Client: This site on Escherichia coli purine nucleoside phosphoramidase mixes greasy side chains with charged groups and exposed loop backbone. How does a minibinder cover the first while satisfying the rest?

Target sequence: MAEETIFSKIIRREIPSDIVYQDDLVTAFRDISPQAPTHILIIPNILIPTVNDVSAEHEQALGRMITVAAKIAEQEGIAEDGYRLIMNTNRHGGQEVYHIHMHLLGGRPLGPMLAHKGL

Starting binder: SEAARAERFFLRLVRRLAARDPRAARYAREFGVDVDPDDDEPDDEEVEAALSSERGLSNAMQDALYYFAAFERRGEGTERERRLVEVFRAFRQ

Predicted complex (target, then binder):
Amino acid sequence: MAEETIFSKIIRREIPSDIVYQDDLVTAFRDISPQAPTHILIIPNILIPTVNDVSAEHEQALGRMITVAAKIAEQEGIAEDGYRLIMNTNRHGGQEVYHIHMHLLGGRPLGPMLAHKGL
Amino acid sequence: SEAARAERFFLRLVRRLAARDPRAARYAREFGVDVDPDDDEPDDEEVEAALSSERGLSNAMQDALYYFAAFERRGEGTERERRLVEVFRAFRQ
């Protein structure tokens, strides 16, 4: 049915992926086309298509995504120098998989927020 | 095989997309994706579902990128798969 995405298969470990963290609420794995030395996607295990579809019941998973991001940043050695967290919504935001995910980008200076990043 | 079935699915997706969107037709020609006319298959329900919405199409194009990356990692990648990826990347832009 149309109630899962390729990220659902990654969560279930049904396709090869570089999972760096997983618990009952969130999964984090390395992007297959990294834009920085650290480029990790952090996603809720429950399928939420876009940020516009979140509700109060999702708050614990959404909060866990942030605390996991901080943990991963420490493990990646980028906590002190810094990193960027990005969630893209719909076409103008550049969302490509309709299973919300947060990009953790770091390991180099990232430039201005609206630089020429693949436009 | 799994890889062959996936490749055929995404070829059919590009073909049906090209029939309804001239940009996809142009990118298929540009990147050398030769699509067969196989549009009367009764079991193309998955292709039709993927084309029924903008989100469905976006997810399907991303499916191709992830599956083909996995096949490439296993030494099963093909030149046609790499060309399909180019079409999807160009169409997305």

Consultant: Mostly through its fourth helix, where Tyr66 lies against the target's Ile6, Phe7, Ile10 and Ile32, and Glu54 pairs with target Arg91. All structures and binding effects here are computed, not measured.

Client: The first mutant is Gln62Ser, in that helix. The glutamine rests against target Glu96 and Val97. What happens?

Consultant: Predicted binding is stronger, and this becomes the parent sequence. Ser62 hydrogen bonds to the backbone of Glu96, while binder Arg73 and Arg74 gain contacts with target Ser17 and Pro16, respectively. A short hydroxyl side chain probably lets the helix settle closer.

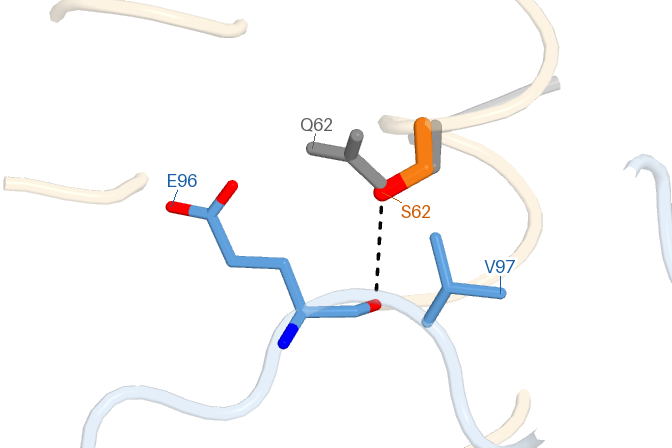
Gln62Ser beside target Glu96 and Val97, with the old side chain gray, the new one orange and target residues blue. The close-ups each come from a single predicted structure, whose polar contacts are dashed; some don't hold up in repeat predictions, and the text doesn't count them.

Client: Further along the helix, Ala70 touches target Pro16. What about Ala70Trp?

Consultant: It weakens predicted binding, so alanine stays. Tryptophan reaches target Ile15 and Pro16, and binder Arg55 gains a salt bridge to target Asp53. However, binder Tyr67, Ala69 and Arg73 lose target Ile15, Ile32 and Ser17, respectively, suggesting that the large ring displaces its neighbors.

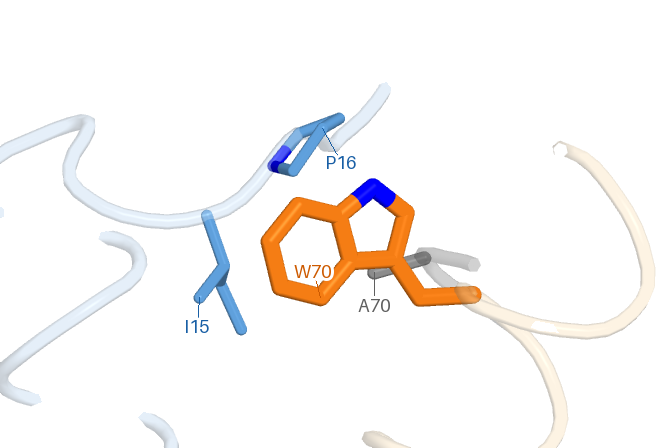
Ala70Trp with target Ile15 and Pro16.

Client: And Arg55Leu with Arg73Tyr? In the fourth helix, Arg55 leans on target Tyr98 and Arg73 on target Ser17.

Consultant: Predicted binding is far weaker, and both arginines remain. No reliable bound arrangement emerges, so contacts cannot explain the loss, and neither replacement can be blamed alone.

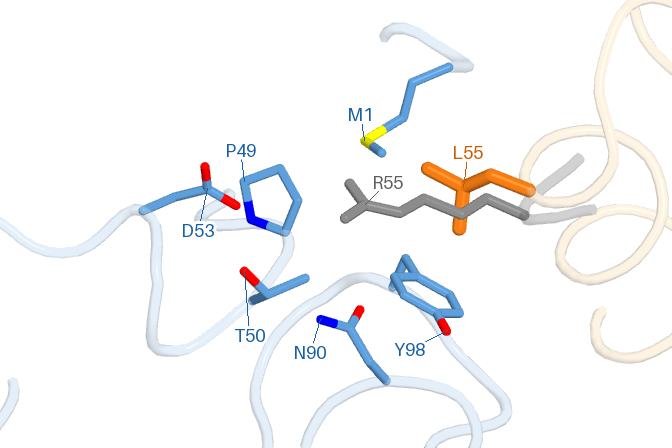
Arg55Leu amid target residues including Asp53 and Tyr98.

Client: Binder Asn59 hydrogen bonds to the backbone of target Tyr98. How does Asn59Ile fare?

Consultant: This single replacement makes predicted binding much weaker and is dropped. The binder's placement becomes uncertain. Isoleucine's side chain cannot hydrogen bond, so it probably leaves that backbone group without a partner, and its branching may also fit poorly.

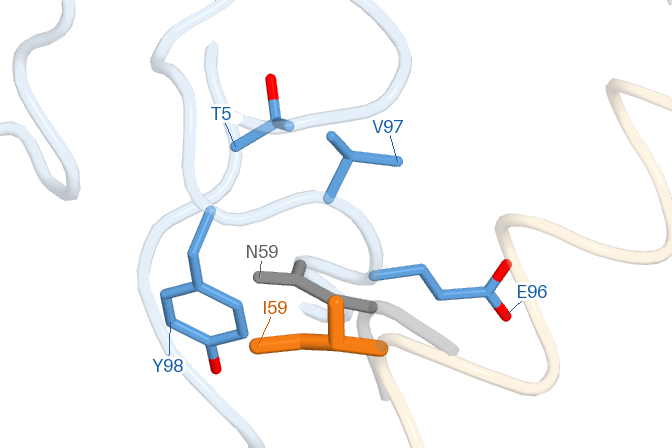
Asn59Ile near target Thr5, Glu96, Val97 and Tyr98.

Client: Take Ser58His with Tyr67Phe. On the target, the serine bonds to the Glu96 backbone and touches Tyr98, while the tyrosine covers Ile6, Lys9 and Ile15.

Consultant: The pair is predicted to bind far more weakly, so the parent sequence stands. There is no trustworthy complex to inspect. Histidine may be too large for the serine's niche, or the tyrosine hydroxyl may matter; this mutant cannot separate the two.

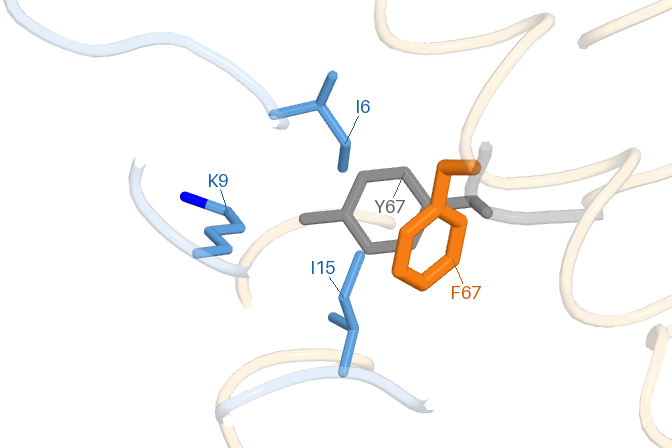
Tyr67Phe with target Ile6, Lys9 and Ile15.

Client: Asp63, midway along the fourth helix, only grazes target Ile6. What does Asp63Tyr do?

Consultant: Weaker binding is predicted, and aspartate is retained. The ring lies against target Thr5, Ile6 and Lys9, while binder Arg73 trades target Ser17 for a hydrogen bond to the Pro16 backbone. These contacts do not explain the decline, though accommodating the ring may shift the helix.

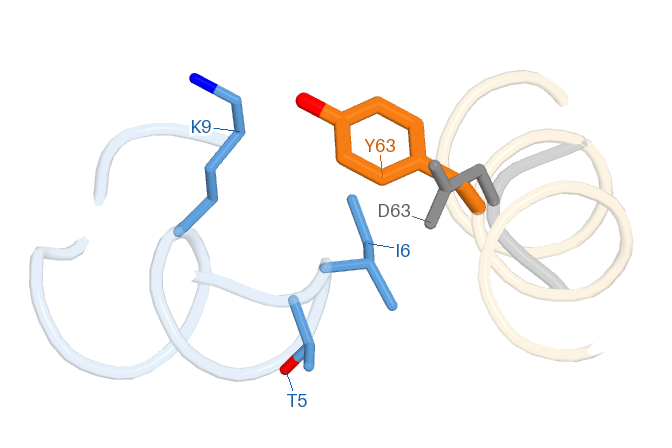
Asp63Tyr with target Thr5, Ile6 and Lys9.

Client: Suppose Arg55Tyr comes with Arg92Lys. Arg55 touches target Tyr98, and Arg92, in the fifth helix, lies against target Glu96 and forms a salt bridge with it.

Consultant: Predicted binding becomes far weaker, and neither is kept. The complex is too uncertain to assign contacts. Lysine preserves the charge with less reach, and tyrosine adds a rigid ring; either could be responsible.

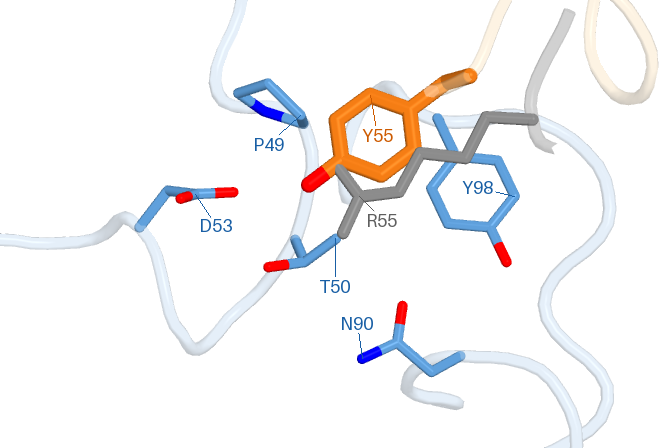
Arg55Tyr amid target residues including Asp53 and Tyr98.

Client: Binder Ala70 and Arg74 both touch target Pro16. What about Ala70Phe with Arg74Met?

Consultant: Together they weaken predicted binding and are set aside. Phe70 still meets Pro16, but Met74 has no lasting partner. Binder Glu54 loses its salt bridge to target Arg91, and binder Tyr67 and Ala69 lose target Lys9 and Ile32. The resemblance to Ala70Trp suggests limited room at position 70, although methionine may contribute.

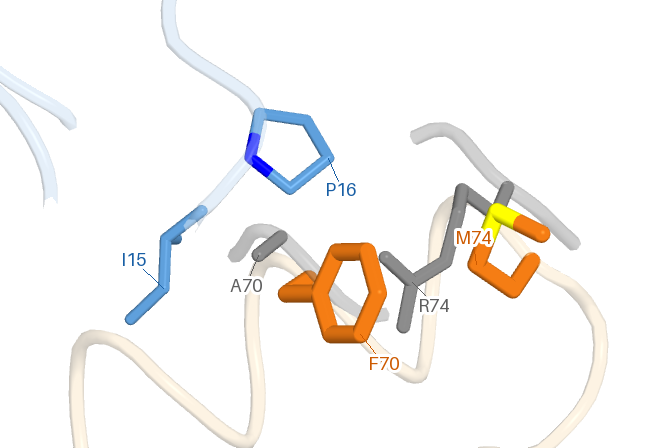
Ala70Phe and Arg74Met near target Ile15 and Pro16.

Client: Asp43Asn is in a binder loop and Glu81Phe in the fifth helix. Neither original residue has a steady target contact. How do they do together?

Consultant: Predicted binding is slightly stronger, so both enter the parent sequence. Neither new residue engages the target, leaving the gain unexplained by contacts. Removing two negative charges might act indirectly.

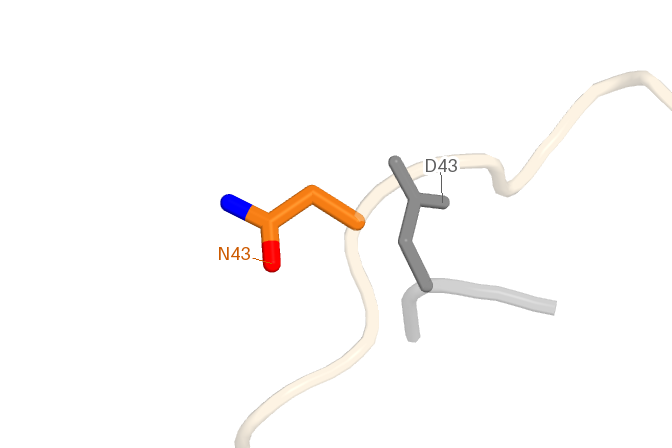
Asp43Asn, with no target residue close enough to draw.

Client: What if that phenylalanine, still off the interface, is changed by Phe81Leu?

Consultant: Predicted binding is essentially unchanged, and Phe81 stays. Leucine also has no steady target contact, so an aromatic ring seems unnecessary there.

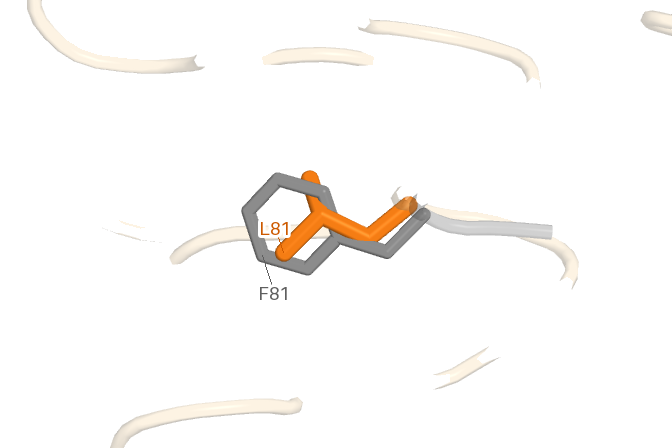
Phe81Leu, with no target residue close enough to draw.

Client: Back in the fourth helix, Leu65 just brushes target Ile32. What follows from Leu65Lys?

Consultant: Slightly stronger predicted binding, and lysine joins the parent sequence. It rests on Ile32 and forms a salt bridge with target Glu96. Its hydrocarbon stem and charged tip appear to suit this boundary between greasy and acidic surface.

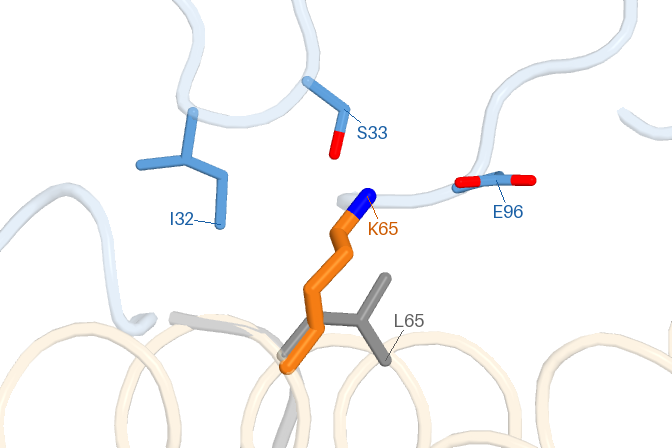
Leu65Lys with target Ile32, Ser33 and Glu96.

Client: Consider Ala19Gln with Arg92Gln. The alanine, in the first helix, has no regular target partner, while the arginine pairs with target Glu96.

Consultant: Predicted binding stays about level, so neither is adopted. Gln92 touches Glu96 without the salt bridge, and binder Lys65 loses target Ile32. Meanwhile, binder Arg55 pairs with target Asp53, binder Arg74 touches target Pro16, and binder Arg89 hydrogen bonds to target Ser33. Gains and losses may cancel.

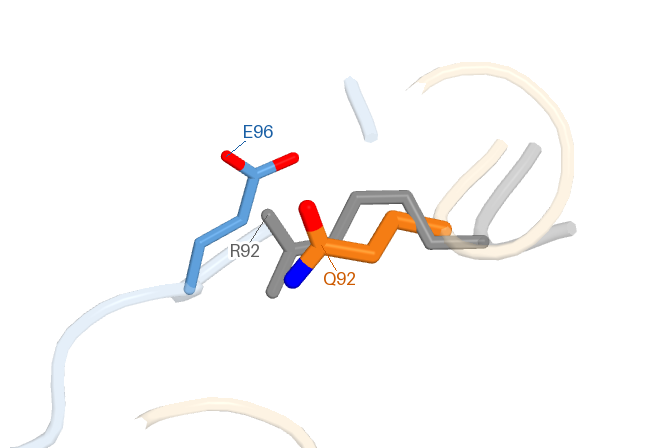
Arg92Gln beside target Glu96.

Client: And Arg55Thr alone, where the arginine leans on target Tyr98?

Consultant: There is little change in predicted binding, and arginine stays. Threonine keeps the Tyr98 contact and adds target Met1. Positive charge therefore seems dispensable here in this parent sequence. The earlier losses with leucine and tyrosine could reflect their shapes or their companion replacements.

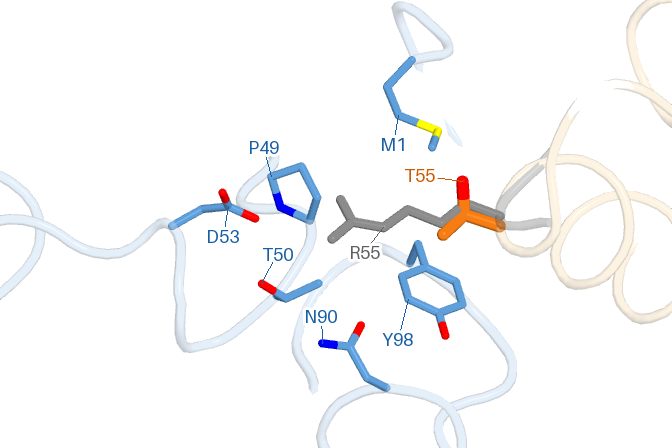
Arg55Thr amid target residues including Met1 and Tyr98.

Client: What about Phe31His with Asp63Ala? Phe31, in the second helix, makes no consistent target contact, and Asp63 skims target Ile6.

Consultant: Predicted binding is much the same, and the parent sequence is retained. His31 stays off the interface, while Ala63 sits against Ile6. Given the tyrosine result, position 63 seems to accept a small residue more readily than a large ring.

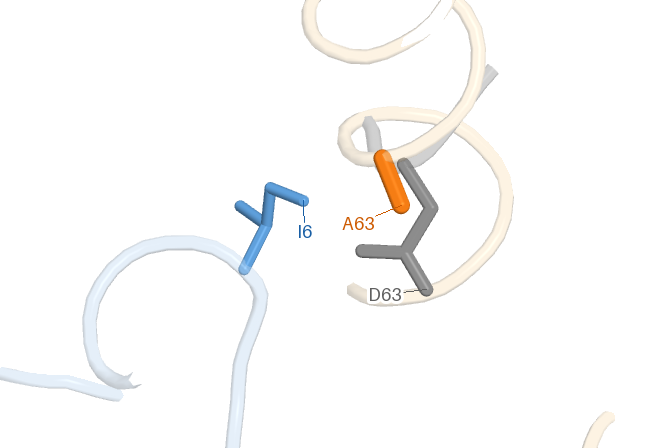
Asp63Ala beside target Ile6.

Client: Which design comes out best overall?

Consultant: The one carrying Gln62Ser, Asp43Asn, Glu81Phe and Leu65Lys. Its predicted binding is far stronger than the starting binder's, and its interface is modelled with confidence.

Final binder: SEAARAERFFLRLVRRLAARDPRAARYAREFGVDVDPDDDEPNDEEVEAALSSERGLSNAMSDAKYYFAAFERRGEGTERFRRLVEVFRAFRQ

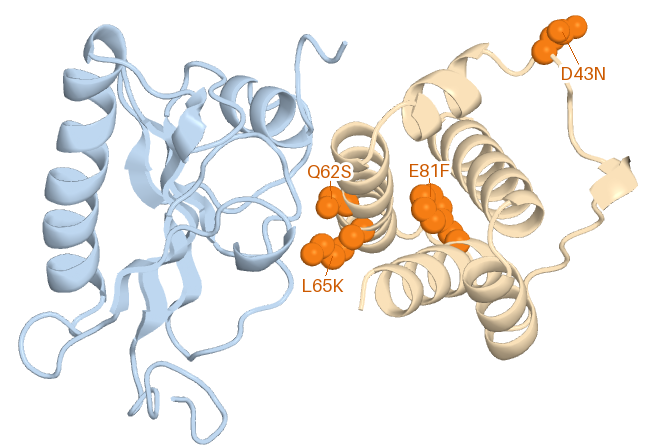
The final complex, with the target pale blue, the binder pale orange and side chains that differ from the start as orange spheres.

Client: So what does this target want from a binder?

Consultant: The predictions favor a helix with compact polar side chains facing the target's loop backbone: Ser58 and Ser62 for Glu96, and Asn59 for Tyr98. The evidence is most direct at binder positions 59 and 62.

They also favor lysine at binder position 65, spanning target Ile32 and Glu96. Binder Tyr66 and Tyr67 cover the greasy patch around target Ile6, and binder Glu54 pairs with target Arg91, although no mutant isolates these three. Small Ala69 and Ala70 fit against target Ile32 and Pro16, while binder positions 55 and 92 appear able to give up their charge in some settings.

The predictions argue against replacing the hydrogen bonding side chain at binder position 59 with a greasy one, and against large aromatic rings at 63 or 70, even when those rings touch more of the target.